# Residue replacements in a minibinder against a phage tail assembly protein

The target was a phage tail assembly protein from Pseudomonadota.

Target sequence: MAQAKENTTAHVSEPIELDTPIQRGDTTIEQITLRKPASGELRGVNLADVLQMQTDALIKLIPRLSNPSLTEHEVRQMDPADLVQCGGEIAGFLLTKRARGEAA

Starting binder sequence: SNELDKELKKLFKYLTKRDLYDILKKIDSPLAEFLAKIVEILMDTPGVTVALGKLIMRQAKRYNPKAYREYAKLVKETVKKKQ

Backbone model:
Amino acid sequence: MAQAKENTTAHVSEPIELDTPIQRGDTTIEQITLRKPASGELRGVNLADVLQMQTDALIKLIPRLSNPSLTEHEVRQMDPADLVQCGGEIAGFLLTKRARGEAA
Amino acid sequence: SNELDKELKKLFKYLTKRDLYDILKKIDSPLAEFLAKIVEILMDTPGVTVALGKLIMRQAKRYNPKAYREYAKLVKETVKKKQ
């Protein structure tokens, strides 16, 4: 617990298995992870739009956070169900521990 | 627990957005309250509803295991009533 307070690398989502895998040449991306955004990575993105699952906000933000790294074009073509998963994970990262119901 | 996740994923297609909202309102948790707000604002289409069901499952399992178990119970009960 105390060791984890100073370590932010644990802020990565569980694998998100895509309902519609993304085709990239000879490669098929079947799952991604998203990491918690740093404050600088939110620049140019309206936070309220992220919390409301707005496509424009997610198209800008997901490429910055995903592993493997997706392009804006790939996010624009993403299955809406997969977008909801991604947006929900990002929104979850932006909530305080109290808002998520985590005990101190 | 992986088996419960697989079972739940098969059930979300039988739920509506309203079902998910009502389920979340029965769970006494700030996390459930937040997730209910997300459910309320999103489009009511079958694909989005299934995705919301899965999102709730993942968030509850990760952050509030008690809420996760209550969610799983309520999902199963709700689907059973629809049969």
């Amino acid at each position: 617990m105390a060791q984890a307070k100073e370590n932010t690398t644990a802020h990565v989502s569980e694998p998100i298995e895509l309902d519609t895998p993304i085709q990239r040449g000879d490669t098929t991306i079947e799952q991604i992870t998203l990491r918690k955004p740093a404050s600088g990575e939110l620049r140019g993105v309206n936070l309220a739009d992220v919390l409301q699952m707005q496509t424009d906000a997610l198209i800008k933000l997901i490429p910055r956070l995903s592993n493997p790294s997706l392009t804006e074009h790939e996010v624009r073509q993403m299955d809406p169900a997969d977008l909801v998963q991604c947006g929900g994970e990002i929104a979850g990262f932006l909530l305080t521990k109290r808002a998520r119901g985590e005990a101190a | 627990s992986n088996e419960l996740d697989k079972e739940l994923k098969k059930l979300f297609k039988y739920l509506t957005k309203r079902d998910l909202y009502d389920i979340l309102k029965k769970i006494d948790s700030p996390l459930a309250e937040f997730l209910a707000k997300i459910v309320e604002i999103l489009m009511d289409t079958p694909g989005v509803t299934v995705a919301l069901g899965k999102l709730i499952m993942r968030q509850a399992k990760r952050y509030n295991p008690k809420a996760y178990r209550e969610y799983a119970k309520l999902v199963k009960e709700t689907v059973k009533k629809k049969q």

All structures and binding outcomes described here were computed, not measured.

## Design 1: F34H and L52K

In this binder, F34H with L52K did not appreciably alter predicted binding. Binder F34 had packed against target A91 and L95, while histidine kept only L95. Binder L52 had rested on target V84, which lysine only grazed. These thinner nonpolar contacts were tolerated, but the starting sequence remained the parent, the basis for further replacements.

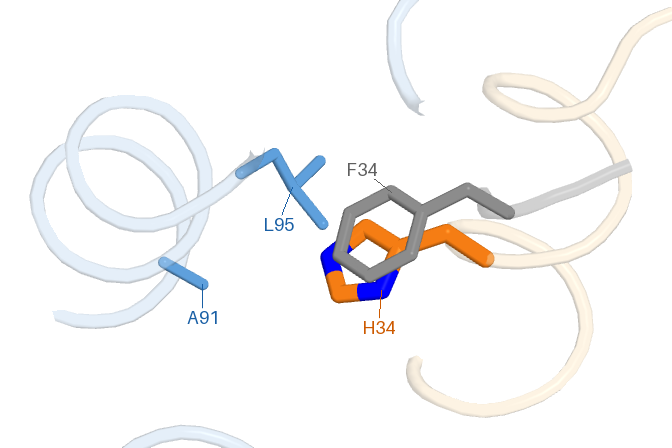
F34H beside target A91 and L95, with the old side chain gray, the new one orange and target residues blue. Dashes in these pictures mark polar contacts in a single prediction; the text counts only contacts that most of the models share.

## Design 2: A51L and L55F

When A51L and L55F were made, predicted binding went down. In the parent, A51 lay against target A81 and V84 and formed a backbone hydrogen bond to Q85, while binder L55 covered target G88. The variant could not be placed reliably; larger side chains may have crowded this close approach between helices.

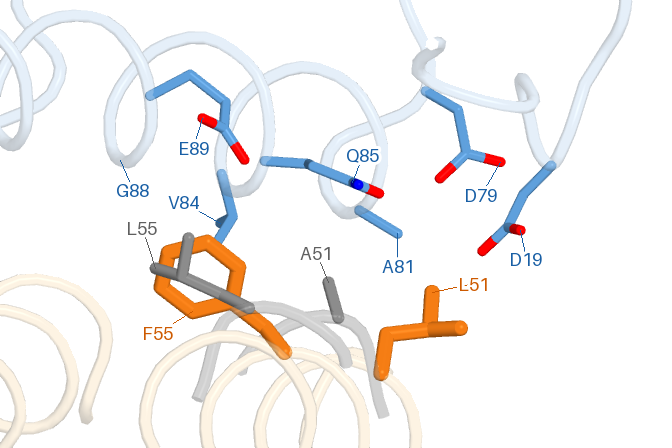
A51L and L55F near target A81, V84, Q85 and G88.

## Design 3: T49D and L74K

The T49D, L74K variant was predicted to bind far less tightly than the parent. Neither original residue touched the target steadily, and no dependable complex emerged, so contacts did not explain the loss. The new charges might have destabilized binder helices 4 and 5.

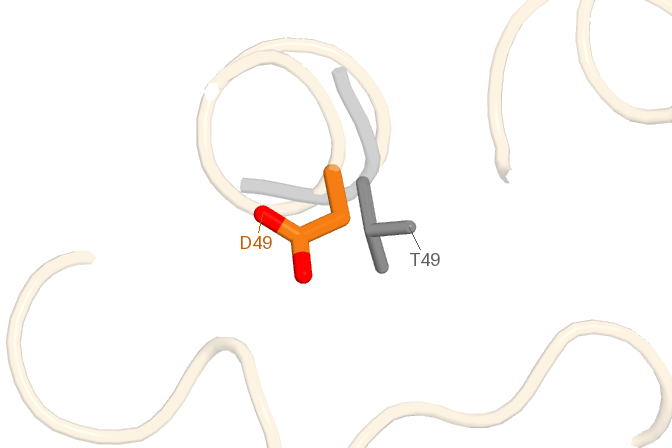
T49D, with the variant overlaid on the parent's pose.

## Design 4: L31F and K54Y

Bearing L31F and K54Y, the binder was expected to bind less strongly. Binder L31 had packed against target R100, and binder K54 had formed a salt bridge with target D19. The variant's placement was uncertain. Neutral tyrosine could not preserve that charge pair, although the bulkier phenylalanine may also have contributed.

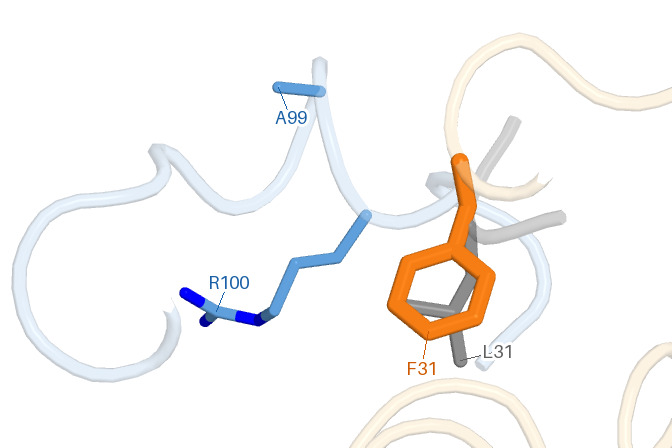
L31F beside target A99 and R100.

## Design 5: L31Y and F34I

L31Y with F34I left predicted complex formation essentially unaffected. Binder Y31 retained leucine's contact with target R100, reached L95 and shared a backbone hydrogen bond with A99. Binder I34 held target L95 but lost A91. Gains and losses may have balanced, and the parent was retained.

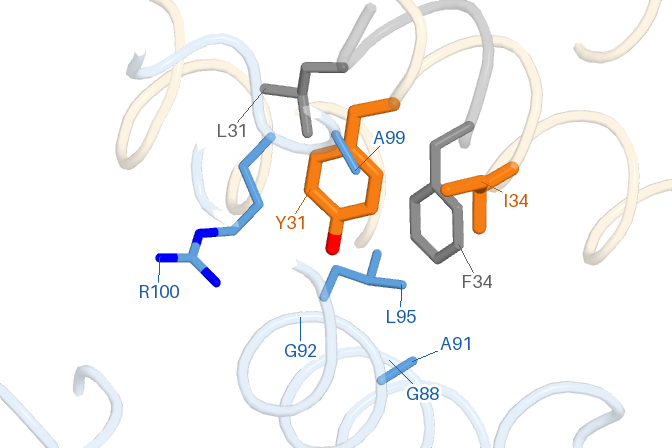
L31Y and F34I near target A91, L95, A99 and R100.

## Design 6: L55K and Y63F

L55K and Y63F made modelled binding much weaker. No trustworthy bound arrangement was obtained. Lysine may have buried an unpaired charge where leucine had covered target G88. Phenylalanine also removed the hydroxyl of binder Y63, a residue that had leaned on target R100 and E102.

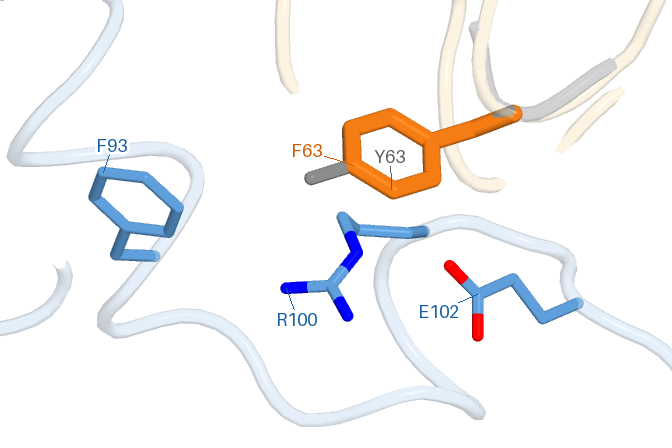
Y63F overlaid on the parent's pose, near target F93, R100 and E102.

## Design 7: I38F and L55W

In this binder, I38F with L55W reduced predicted binding. The parent's I38 had met target M53, and its L55 had met target G88. The new contacts could not be assigned with confidence, but two aromatic rings plausibly demanded more room than this surface offered.

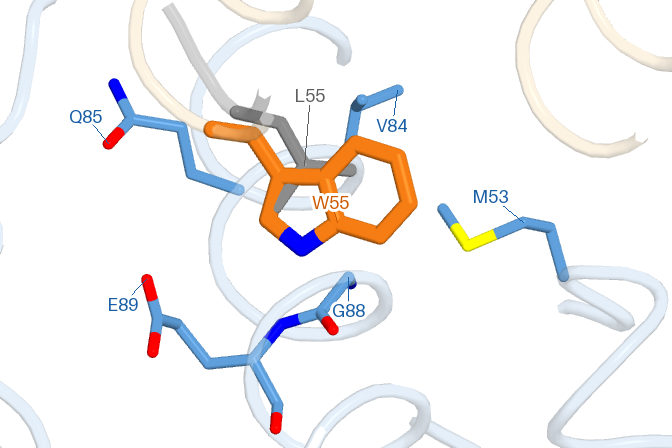
L55W near target M53, V84, Q85 and G88.

## Design 8: L55R and R62V

With L55R and R62V, computed binding fell. The variant had no well-defined position on the target. Arginine brought length and charge to the site facing target G88, while the valine side chain could not reproduce the hydrogen bonds from binder R62 to the backbone of target A10 and V12. Either change could have been responsible.

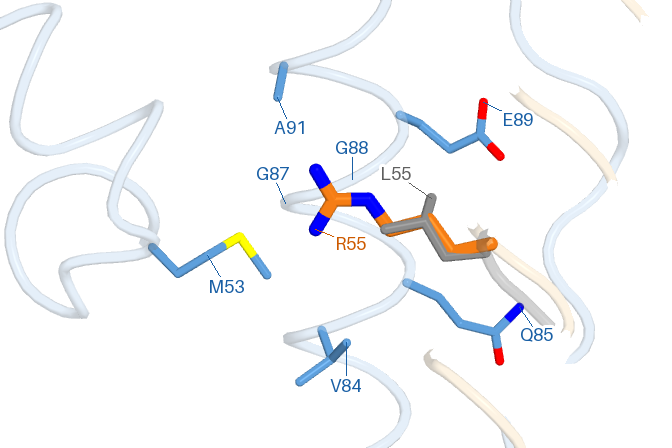
L55R near target V84, G88 and E89.

## Design 9: P65K and Y71F

The P65K, Y71F variant was predicted to bind far more tightly than the parent, and it became the new parent. Both positions lay in binder helix 5, without persistent target contact before or after. The benefit was therefore presumably indirect, perhaps through altered helix geometry or internal packing.

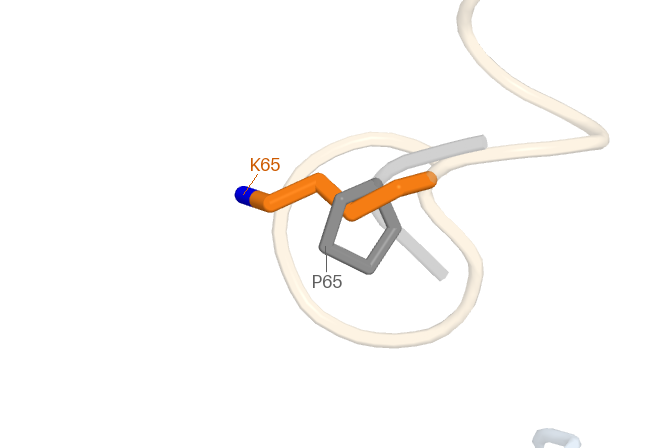
P65K in the binder, with no target residue close enough to show.

## Design 10: L55V and F71Y

Bearing L55V and F71Y, the binder had roughly unchanged predicted affinity. Valine kept leucine's contact with target G88 and added Q85, while binder position 71 stayed off the interface. Binder A51 lost its hydrogen bond to target Q85, but binder L31, R58 and R62 gained contacts with target R100, E14 and A10, respectively. The replacements may have been neutral or may have cancelled, and the parent stood.

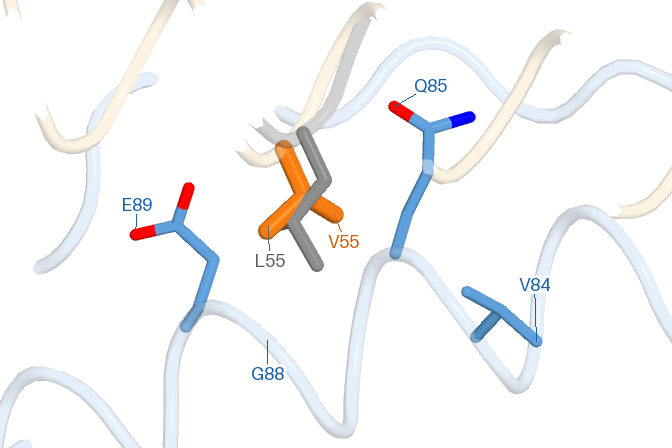
L55V beside target V84, Q85, G88 and E89.

## Design 11: L31M and K54S

L31M with K54S was predicted to strongly disfavor complex formation. The parent's L31 shared a backbone hydrogen bond with target A99, which methionine merely brushed. Its K54 lightly touched target D19 and Q85, and serine kept only the slight Q85 contact. Losing the hydrogen bond and a positive charge near the aspartate may both have mattered.

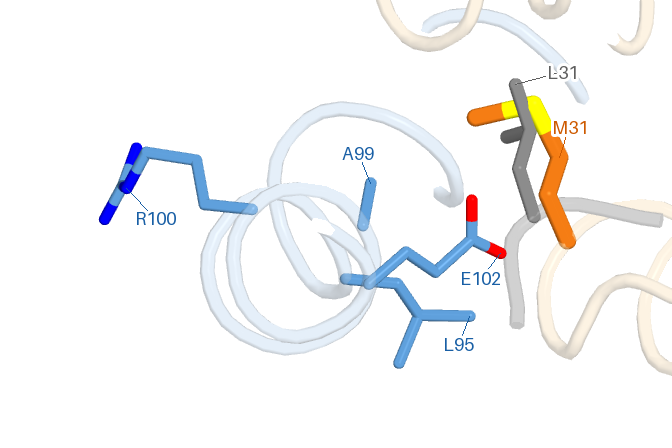
L31M near target L95, A99, R100 and E102.

## Design 12: L31E and R62E

L31E and R62E made predicted binding far weaker. Binder L31 and R62 had hydrogen-bonded to the backbone of target A99 and V12, respectively, whereas the variant found no reliable placement. A glutamate side chain cannot donate arginine's hydrogen bonds, and the new negative charges may have repelled target E14 and E102.

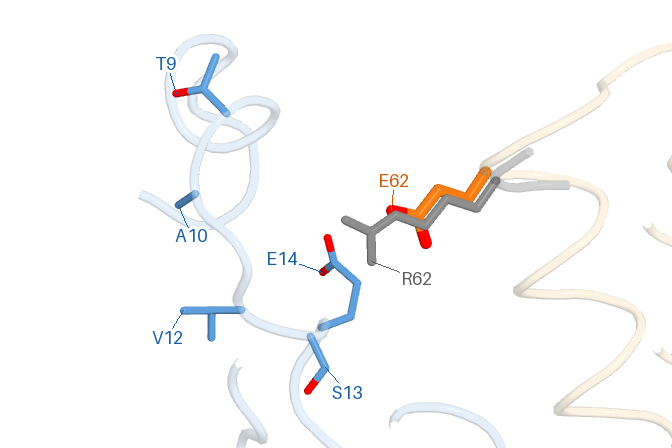
R62E beside target A10, V12, S13 and E14.

## Design 13: F34W and Y63W

In this binder, F34W with Y63W left computed binding about the same. Binder W34 covered target A91, G92 and L95, as phenylalanine had. Binder position 63 shifted from target R100 to F93 and T96, and binder V48 lost target V84. Both sites apparently accommodated larger rings without net benefit, so neither replacement was kept.

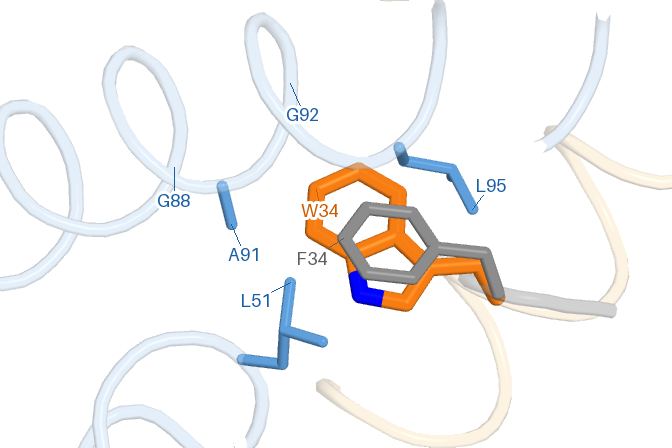
F34W against target A91, G92 and L95.

## Design 14: L55V and A60F

When L55V and A60F were made, predicted binding rose sharply, and this variant became the parent. Where leucine had packed only against target G88, valine engaged V84, Q85 and G88. Binder V48 gained target P80, although hydrogen bonds from binder A51 and Q59 to target Q85 and E89 disappeared.

Binder F60, like the alanine before it, made no steady target contact. The shorter valine may have seated helix 4 more snugly, with phenylalanine supporting the fold. Because L55V had brought no gain alongside F71Y, it could not be credited alone.

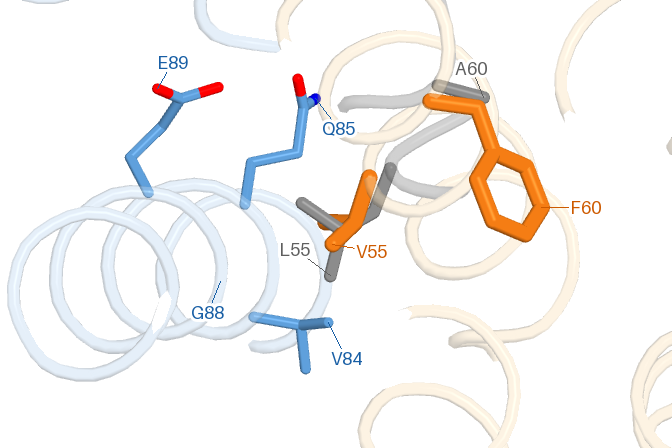
L55V and A60F with target V84, Q85, G88 and E89.

## Design 15: K26S and V55L

The K26S, V55L variant was modelled as binding much less tightly than the parent. Leucine kept target G88 but gave up packing against V84 and Q85. Binder V48 lost target P80, while binder A51 regained its hydrogen bond to target Q85. This reversal supported a preference for valine, although K26S, away from the interface in helix 2, could have contributed.

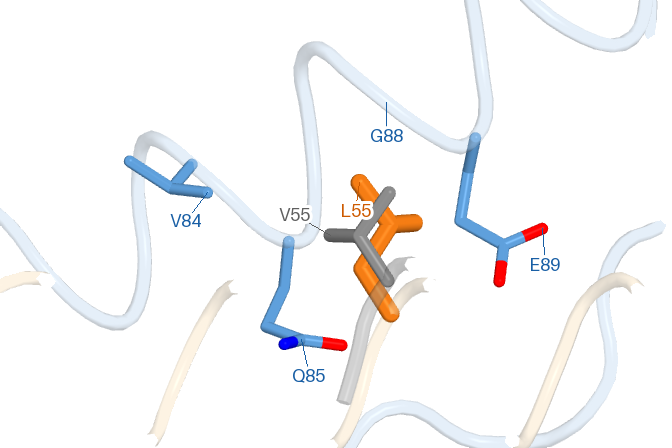
V55L beside target V84, Q85, G88 and E89.

## Design 16: P30W and Y63L

Bearing P30W and Y63L, the binder was expected to bind far less strongly. Tryptophan exchanged proline's contact with target A99 for L95. Leucine only skimmed the surface where tyrosine had packed against target T96 and R100. New hydrogen bonds from binder S29, W30 and L31 to target E102, and from binder R62 to target G92, apparently could not offset the altered packing.

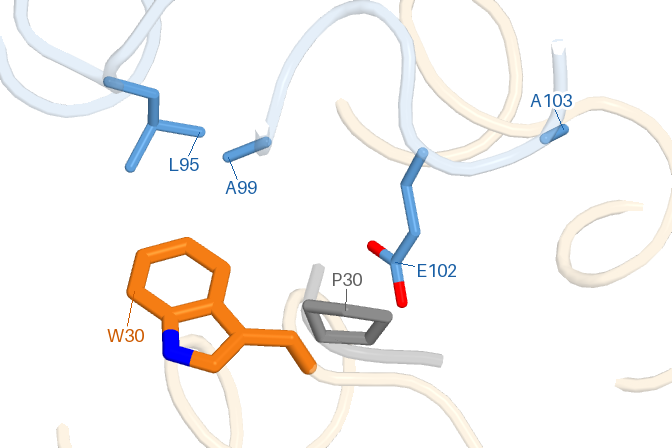
P30W near target L95, A99, E102 and A103.

## Design 17: I38F and G47W

I38F with G47W strongly disfavored the predicted complex. Binder F38 kept target M53 and added G88 and A91. Binder W47 covered target P80, A81 and V84, where glycine had scarcely reached A81. Binder Q59 regained its bond to target E89, but binder V48 and L52 lost target P80 and V84, respectively. The added bulk may have displaced better packing, or losing glycine may have strained the loop.

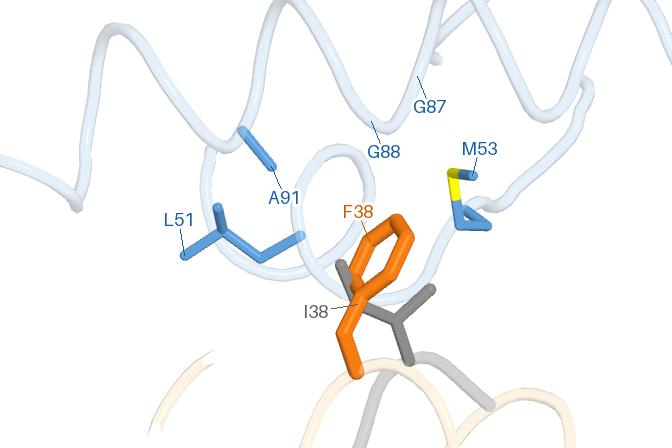
I38F near target M53, G88 and A91.

## Design 18: R62F and Y63R

R62F and Y63R made computed binding much weaker. Phenylalanine packed against target E14, replacing arginine's glancing contacts with target A10, V12, S13 and F93. Binder R63 lost target T96 and placed a positive charge beside target R100, suggesting repulsion. Binder V48 also lost target P80.

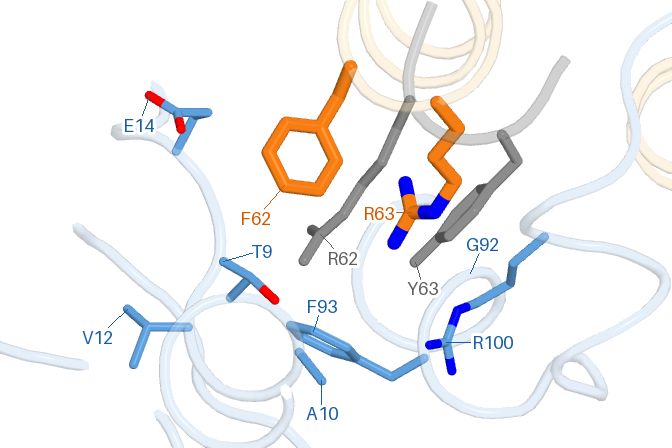
R62F and Y63R near target V12, E14, F93 and R100.

## The best design and what the target favored

Design 14 was best overall, with far stronger predicted binding than the start. It carried L55V, A60F, P65K and Y71F.

Final binder sequence: SNELDKELKKLFKYLTKRDLYDILKKIDSPLAEFLAKIVEILMDTPGVTVALGKVIMRQFKRYNKKAYREFAKLVKETVKKKQ

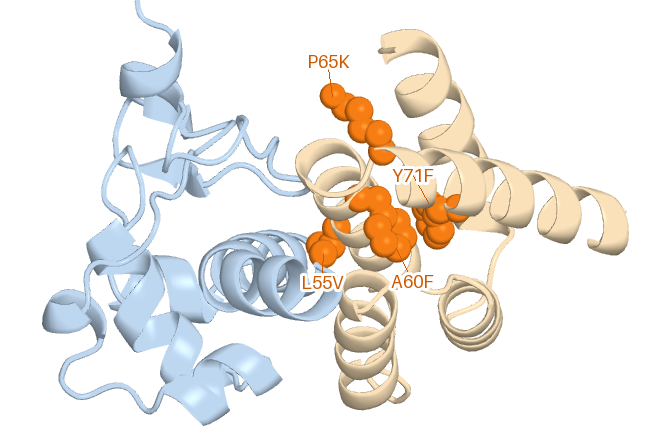
The final complex, with the target pale blue, the binder pale orange and side chains differing from the start as orange spheres.

The predictions favored a closely fitted, largely nonpolar face on binder helices 3 and 4. Binder V48, A51, L52 and V55 covered the target helix from P80 to G88, with compact side chains at 51 and 55. Binder I38, I41 and L42 covered target Q52 and M53, and binder P30 met target A99. Binder position 34, facing target L95, tolerated several shapes.

Around this face, the favored design paired binder K54 with target D19, and the unvaried binder R58 with target E89 and the backbone of E14 and P15. It kept L31 and R62, and an aromatic residue at 63 against target T96 and R100. Binder F60, K65 and F71 accompanied the large gains without steady target contact.

Since replacements came in pairs, individual effects remained inferences. The predictions nevertheless argued against extra bulk at binder positions 30, 38, 47 and 51, large or charged residues at 55, new charges at 31, 49, 63 and 74, and loss of the positive side chains at 54 and 62.